The binder covers a largely hydrophobic patch of helix and loop on the GxxExxY protein from a Gemmatimonadaceae bacterium, where small and aromatic side chains lie beside a few charged ones.

Target sequence: MARAHQATWETDRTEGTPDADLTHRVIGCFLVAYRGVGFGYPEAFYSAALEILFRDAGIRARREHGMDVMFRGVSLGRFRLDYLIEDSLILELKAGHQMPPGSRAQLLTYLRMAKKRVGLLLFFGPSPEIERVSL

Starting sequence of the 79-residue minibinder: MELSPRRIAARVIRRFEREGQPELARYFRDFFENGGGFSSDEEADNFWKRYGVSEEDKRTLVRVFAEEVREATAEAAAQ

Folding the sequences together gives this model.
Amino acid sequence: MARAHQATWETDRTEGTPDADLTHRVIGCFLVAYRGVGFGYPEAFYSAALEILFRDAGIRARREHGMDVMFRGVSLGRFRLDYLIEDSLILELKAGHQMPPGSRAQLLTYLRMAKKRVGLLLFFGPSPEIERVSL
Amino acid sequence: MELSPRRIAARVIRRFEREGQPELARYFRDFFENGGGFSSDEEADNFWKRYGVSEEDKRTLVRVFAEEVREATAEAAAQ
């Protein structure tokens, strides 16, 4: 039960909070994709494979969801999410030899700007990595 | 049977050969066999430019790859 002093800021239940079943299903698709694809492909190849697996699993995914970065009512520029899953889960794909520094911080920023509570970093590297990030 | 990157690559290459697109089969084979572990999308783009791969060809490569992953996954699940 929330306490009054705990919610000193406007704390709305953000729309798009995914349930645990959704994140588990997305991770399942990732592991299938990683096992079949392996390391060494450009990110676009992994994206395309995941989109098909999501579709076959009945997971709705919106690719390249663009948003403005706002500061005091002024757009400082735009950023693009790799995926917004079921209007609730932000998914970021990375491919390469190592996870880019700052990937977690970037995803946290995306969650705040998009008003979503959970994101997944999926890394198609020499070993698969999955990081759940929540607000 | 068991999915693997080698099995997926073989499926893609055979499909391009079967469909009369030996240049795409060669590009994909070269990528797979000669250490295509790109660190970034920028590196990947530079590779495709050196090979003269058009944007249309890139889309075809990606599409066929994804379809073969789906088919191989479905076959593995049926076993």

All structures and effects on binding described here are computed, not measured. Each variant carries mutations in the binder and is compared with the template, the best design so far, which at first is the starting design.

## Position 65

What happens when Phe65Ile replaces an aromatic ring in the binder's fourth helix?

Predicted affinity falls sharply, and the template stands. Phe65 rests against target Val37, Tyr41 and Phe45, whereas the variant cannot be placed reliably on the target. Isoleucine is also hydrophobic, but its shorter, branched side chain probably cannot span this patch.

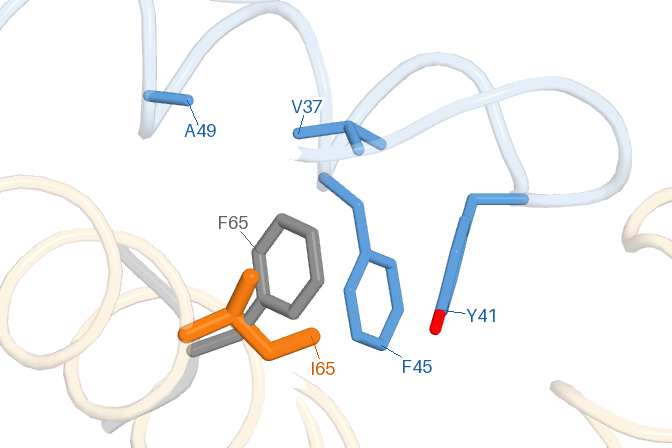
Phe65Ile is laid onto the template's pose near target Val37, Tyr41 and Phe45, with the old side chain gray, the new one orange and target residues blue. The close-ups each come from a single predicted structure, whose polar contacts are dashed; only those that persist from model to model count as bonds in the text.

## Positions 3 and 73

How does the binder fare with Leu3Ile near its N terminus and Thr73Arg in helix 4?

Predicted affinity is lower, so neither mutation is kept. In the template, Leu3 lies against target Gly36, and Thr73 grazes target Val32 and Leu53. The variant's pose is uncertain. Altered branching or a charge beside hydrophobic residues could each be responsible.

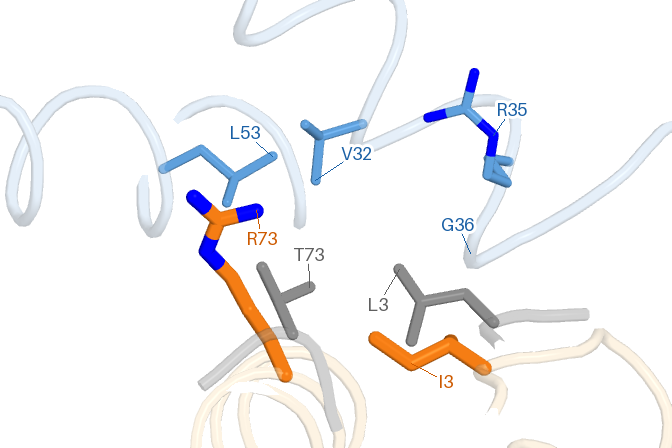
Leu3Ile and Thr73Arg are shown with target Val32, Arg35, Gly36 and Leu53.

## Positions 32 and 36

What follows from Phe32Lys in helix 2 together with Gly36Gln in the next loop?

Predicted affinity rises, and this variant becomes the template. Phe32 only brushes target Tyr41, while Lys32 settles against it, as lysine's long hydrocarbon stem allows. Binder Gly36 skims target Gly40, while Gln36 makes a backbone hydrogen bond to target His97. Either mutation, or both, could supply the gain.

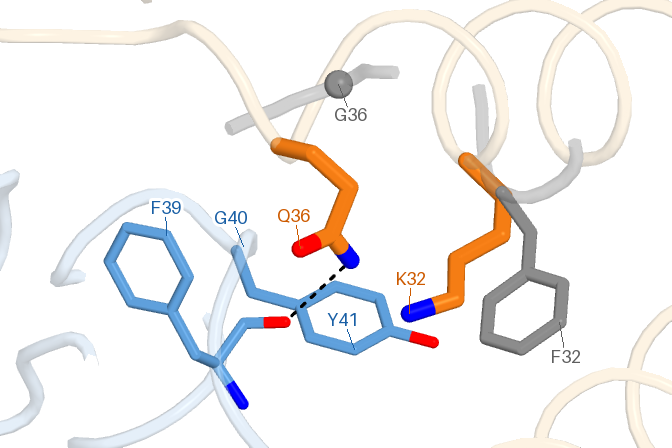
Phe32Lys and Gly36Gln are shown with target Phe39, Gly40 and Tyr41.

## Position 36

Does it matter if Gln36Glu turns the new loop amide into an acid?

Predicted affinity is essentially unchanged, and the template keeps Gln36. Glu36 loses the hydrogen bond to target His97 and has only glancing contact with target Phe39 and His97. This suggests that the bond contributes little by itself.

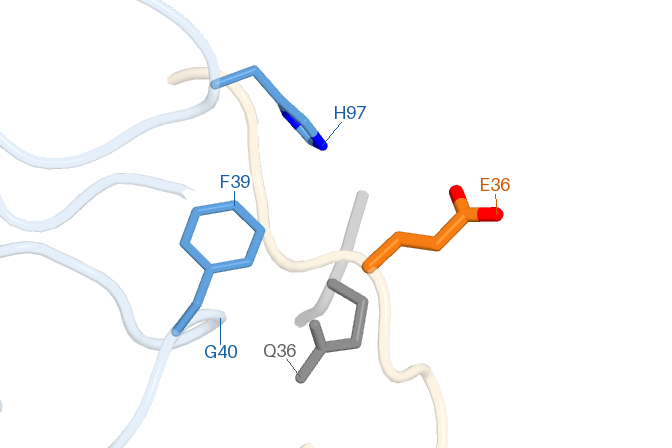
Gln36Glu is shown with target Phe39, Gly40 and His97.

## Positions 28 and 66

What is the effect of Phe28Tyr in helix 2 combined with Ala66Leu in helix 4?

The pair is predicted to destabilize the complex greatly and is dropped. Phe28 meets target Tyr41 and Phe45, and Ala66 sits against target Ala48 and Ile52; the variant has no dependable pose. Leucine may crowd the closely apposed helices, or the added hydroxyl may be poorly accommodated.

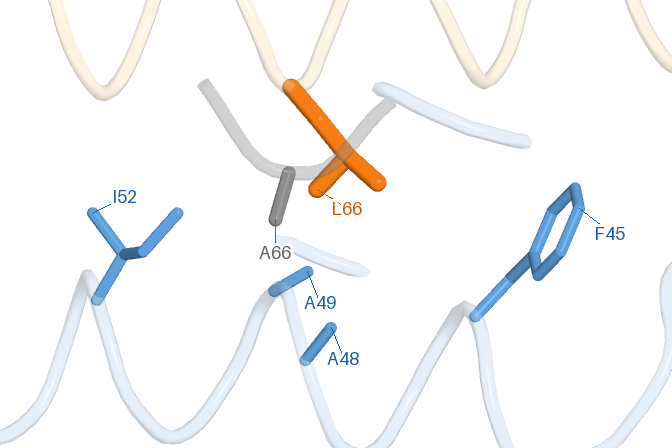
Ala66Leu is shown with target Phe45, Ala48, Ala49 and Ile52.

## Position 41

How does removing a charge from helix 3 with Asp41Ile affect the design?

Predicted affinity falls, so Asp41 stays. The aspartate lies near the similarly charged target Glu43, and removing it might seem helpful. With the variant's placement unresolved, the contacts do not explain the loss.

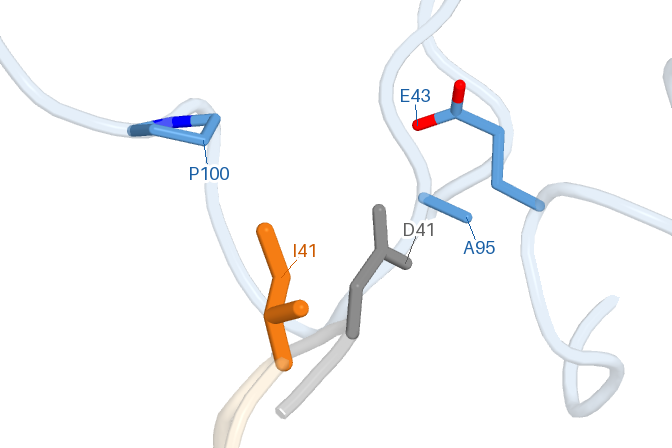
Asp41Ile is laid onto the template's pose near target Glu43, Ala95 and Pro100.

## Positions 67 and 69

What do Glu67Leu and Val69Leu, both in helix 4, do together?

Predicted affinity stays about level, and the template is retained. Position 67 only skirts target Ile52 with either side chain. Val69 lightly touches target Val37 and Ala49, while Leu69 makes firmer contact with Ala49. Elsewhere, binder Leu3 loses its contact with target Gly36, so small gains and losses may cancel.

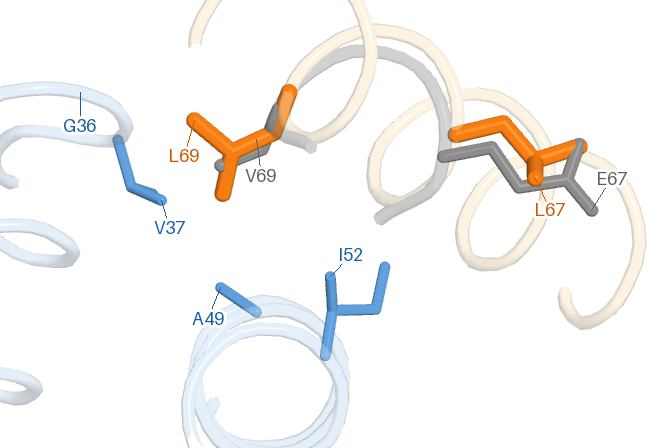
Val69Leu and Glu67Leu are shown with target Gly36, Val37, Ala49 and Ile52.

## Position 69

What if Val69Phe puts an aromatic ring at that site in helix 4?

Predicted affinity is much higher, making this the new template. Where valine scarcely reaches the target, Phe69 nestles among target Ala33, Gly36, Val37, Ala49 and Leu53. The small residues there appear to leave a hydrophobic hollow that a ring fills better than valine or leucine. Binder Ile8 also gains contact with target Gly36, while binder Arg70 loses its close fit against target Asp56.

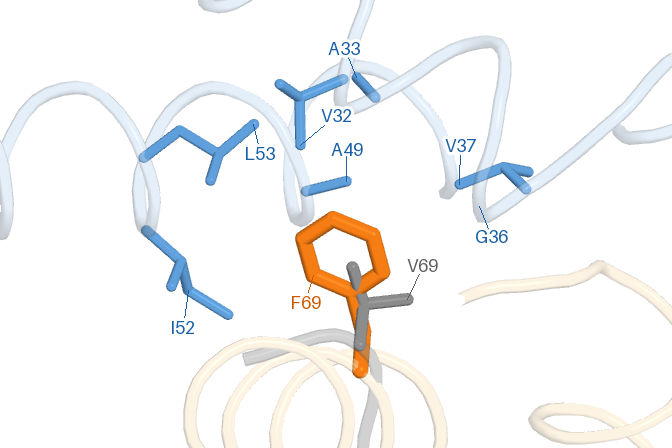
Val69Phe is shown with target Ala33, Gly36, Val37, Ala49 and Leu53.

## Positions 32 and 35

How does the design respond to Lys32Val in helix 2 and Gly35Ala in the adjoining loop?

The mutations are predicted to stabilize the complex, and both join the template. Lys32 by now only brushes target Tyr41, as does Val32. Gly35 has no lasting target contact, and Ala35 just reaches target Gly40. These faint contacts hardly explain the gain; a less flexible loop is one possibility, but neither mutation is tested alone.

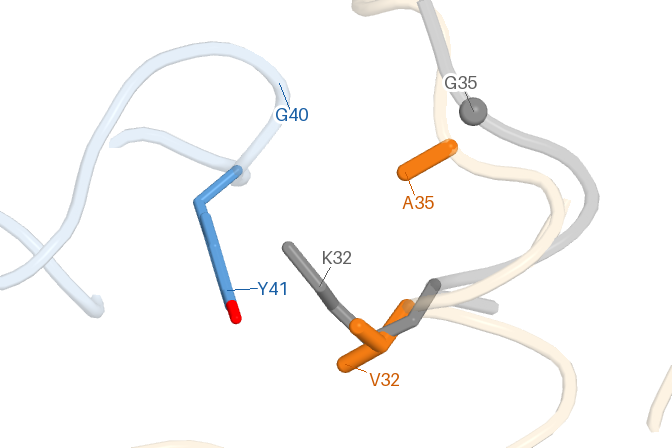
Lys32Val and Gly35Ala are shown with target Gly40 and Tyr41.

## Positions 31 and 69

What comes of pairing Phe31Leu in helix 2 with Phe69Ala in helix 4?

Predicted affinity falls steeply, and both phenylalanines stay. Leu31 keeps contact with target Pro42 but trades target Tyr41 for Phe45. Ala69 merely grazes target Val37 and Ala49, and binder Pro5 parts from target Val37 and Gly38. New contacts from binder Ala66 to target Ile52 and binder Thr73 to target Val32 do not compensate. Emptying the hollow is a likely cause, though Phe31Leu may contribute.

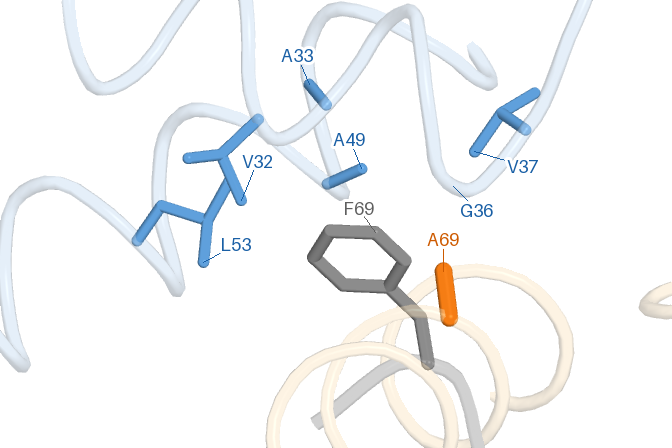
Phe69Ala is shown with target Ala33, Gly36, Val37, Ala49 and Leu53.

## Position 65 again

What happens when Phe65Arg brings a long, charged side chain to helix 4?

Predicted affinity is lower, so Phe65 remains. Arg65 preserves the ring's contacts with target Val37, Tyr41 and Phe45, adding hydrogen bonds to target Tyr41 and the backbone of target Gly36 and Val37. Binder Asp41 gains a bond to the backbone of target Glu43, but binder Phe69 loses target Val37. Arginine's reach may explain why it costs less than isoleucine, while partly burying its charge probably outweighs the new bonds.

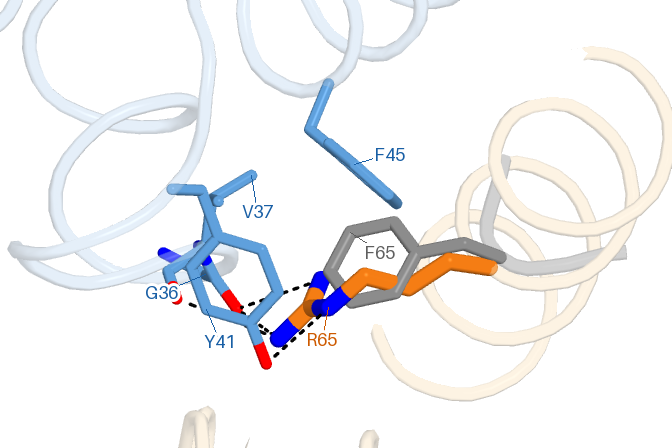
Phe65Arg is shown with target Gly36, Val37, Tyr41 and Phe45.

## Position 9

How does enlarging a helix 1 side chain with Ala9Leu turn out?

It is predicted to destabilize the complex severely and is discarded. Ala9 lightly touches target Tyr41, whereas Leu9 has no consistent target contact. Binder Val32 gains contact with target Tyr41, but binder Ile8 loses target Gly36. The extra bulk may shift the binder's helices, although the contacts alone do not account for so large a loss.

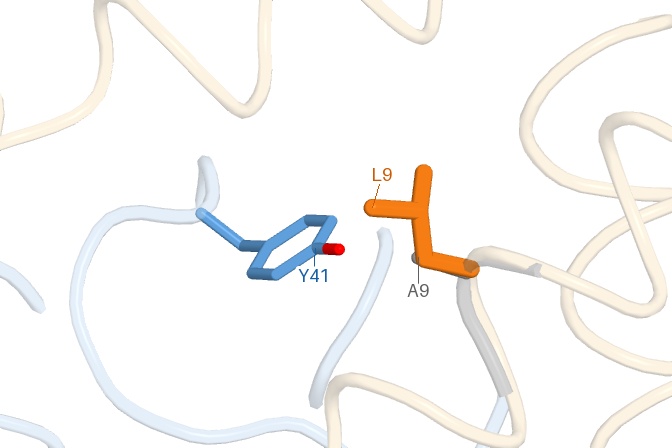
Ala9Leu is shown with target Tyr41.

## Positions 66 and 70

What results when Ala66Val and Arg70Leu make helix 4 more hydrophobic?

Predicted affinity is far lower, leaving the template as it is. Val66 touches target Ile52 as well as alanine's partner, target Ala48. Leu70 still meets Ile52 but forfeits arginine's salt bridge with target Asp56. Binder Trp48 and Val62 also lose target Phe45 and Ala44, respectively. The missing charge pair, a branched residue wedging the helices apart, or both could be responsible.

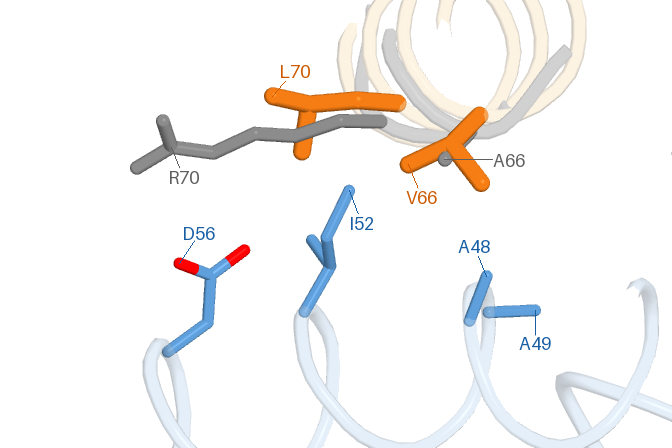
Ala66Val and Arg70Leu are shown with target Ala48, Ala49, Ile52 and Asp56.

## Positions 3 and 38

What do the loop mutations Leu3Asp and Phe38Met do in combination?

Predicted affinity falls, and neither is carried forward. Leu3 lies against target Gly36, whereas Asp3 only skims target Arg35, and binder Pro5 and Ile8 lose contacts along target Gly36 to Gly38. Met38 retains a backbone hydrogen bond to target His97 but lacks the ring's contacts with target Tyr41 and Pro42. Lost nonpolar contact at either site could explain the result.

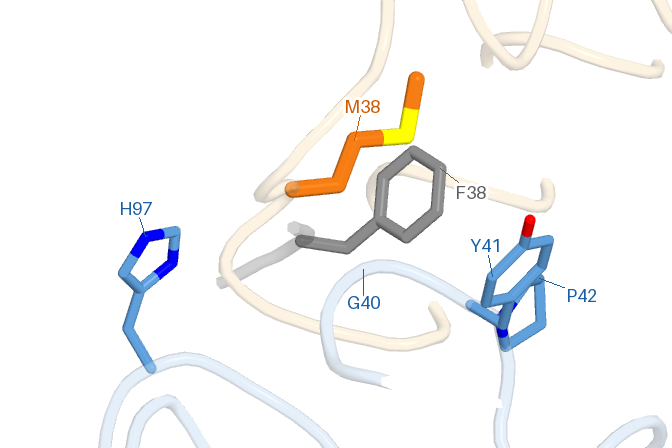
Phe38Met is shown with target Gly40, Tyr41, Pro42 and His97.

## Position 62

How does the complex respond to Val62Trp in helix 4?

Predicted affinity falls a long way, so Val62 stays. Both side chains contact target Ala44 and Phe45. Binder Leu61 gains contact with target Phe45, but binder Trp48 loses it, and binder Phe65 separates from target Tyr41. The bulky indole seems to disturb neighboring contacts without finding new partners.

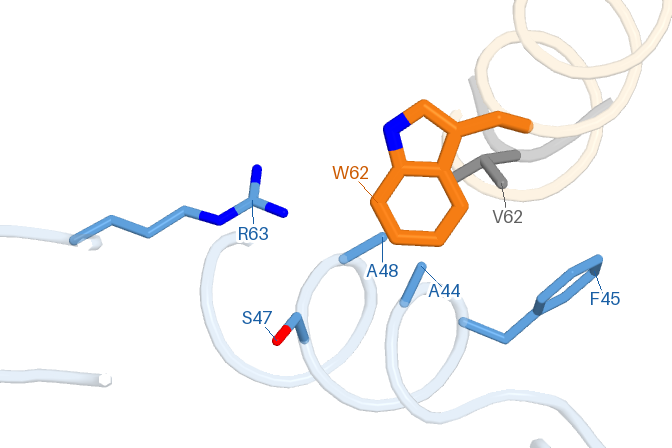
Val62Trp is shown with target Ala44, Phe45, Ser47 and Ala48.

## Positions 36 and 39

What is the effect of Gln36Leu and Ser39Phe in the loop before helix 3?

This variant has lower predicted affinity and is set aside. Leu36 gives up glutamine's backbone hydrogen bond to target His97 and finds no stable partner. Ser39 brushes His97, while Phe39 only brushes target Ala95 and Gly96. Binder Asp41 gains a bond to the backbone of target Glu43. Since Gln36Glu loses the His97 bond without penalty, poorly buried hydrophobic groups seem a likelier cause.

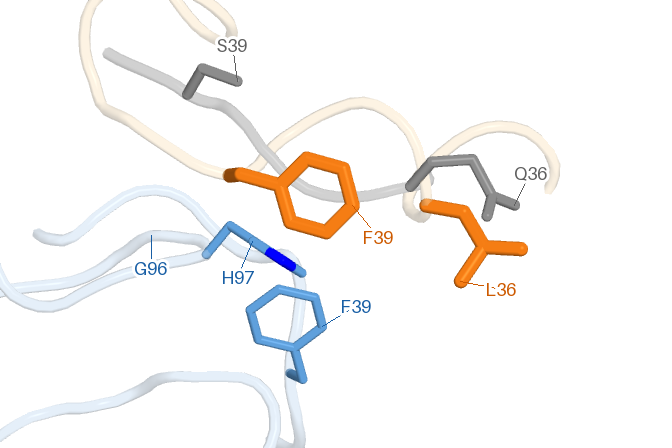
Ser39Phe and Gln36Leu are shown with target Phe39, Gly96 and His97, with the template laid onto the variant's pose.

## Positions 5 and 65

Where do Pro5Asn in helix 1 and Phe65Ala in helix 4 leave the design?

Predicted affinity is much lower, and the template holds. Pro5 rests along target Gly36, Val37 and Gly38, and Phe65 spans target Val37, Tyr41 and Phe45. No trustworthy pose emerges for the variant. The loss fits the other replacements of Phe65, but the share due to Pro5Asn is unknown.

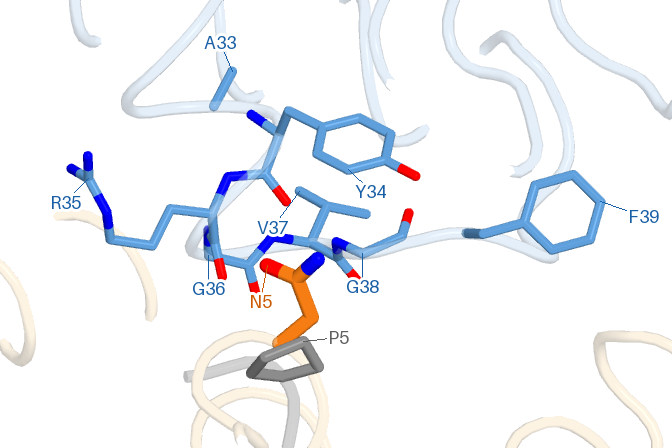
Pro5Asn is laid onto the template's pose near target Gly36, Val37 and Gly38.

## Positions 9 and 28

What happens with Ala9Gly in helix 1 and Phe28Lys in helix 2?

Together they are predicted to destabilize the complex strongly, and neither is kept. Gly9 loses alanine's faint contact with target Tyr41. Phe28 sits against that tyrosine, while Lys28 only grazes it and target Phe45. Binder Phe65 also loses Tyr41, and binder Phe69 loses target Val37. Lysine may disrupt the aromatic cluster, and glycine may loosen its helix.

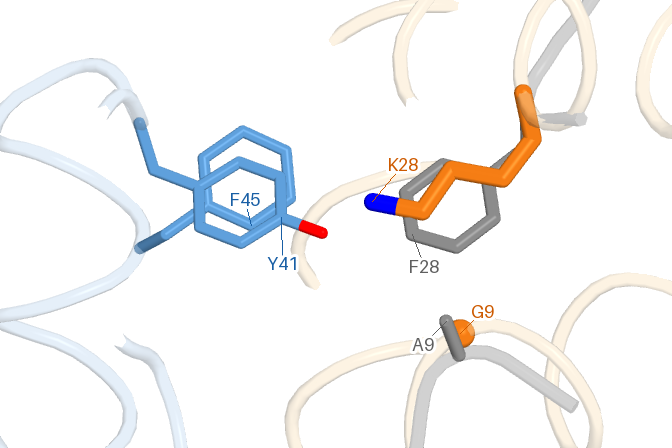
Phe28Lys and Ala9Gly are shown with target Tyr41 and Phe45.

## What this target wants from a binder

The best design carries Phe32Val, Gly35Ala, Gly36Gln and Val69Phe relative to the start. Its predicted affinity is much higher, and its interface is modelled with confidence.

Final sequence: MELSPRRIAARVIRRFEREGQPELARYFRDFVENAQGFSSDEEADNFWKRYGVSEEDKRTLVRVFAEEFREATAEAAAQ

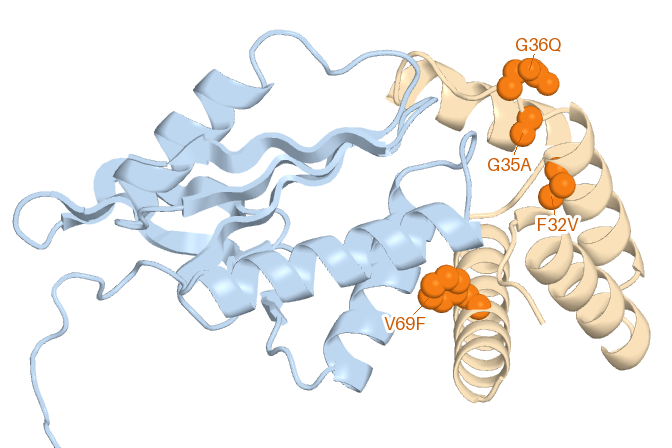
The final complex shows the target in pale blue and the binder in pale orange, with side chains that differ from the start as orange spheres.

The predictions most clearly favor aromatic rings at binder positions 65 and 69, both supported by single mutations. Phe65 spans target Val37, Tyr41 and Phe45, and Phe69 fills the hollow lined by target Ala33, Gly36, Val37, Ala49 and Leu53. Single mutations also favor compact Ala9 and Val62 over bulkier replacements, and Asp41 over isoleucine.

Paired mutations give less direct support to binder Phe28, Phe31 and Phe38 around target Tyr41 and Pro42, and to binder Leu3 and Pro5 near target Gly36. The same holds for a small Ala66 opposite target Ala48 and a positive Arg70 beside target Asp56. Binder Ile8 and Trp48 add nonpolar contacts but are never mutated.

The predictions argue against shrinking the central rings, putting charge among them, adding bulk where helices already meet, or placing large hydrophobic groups on loop positions that scarcely reach the target. They favor nonpolar side chains sized to the available space, even over alternatives that make more hydrogen bonds.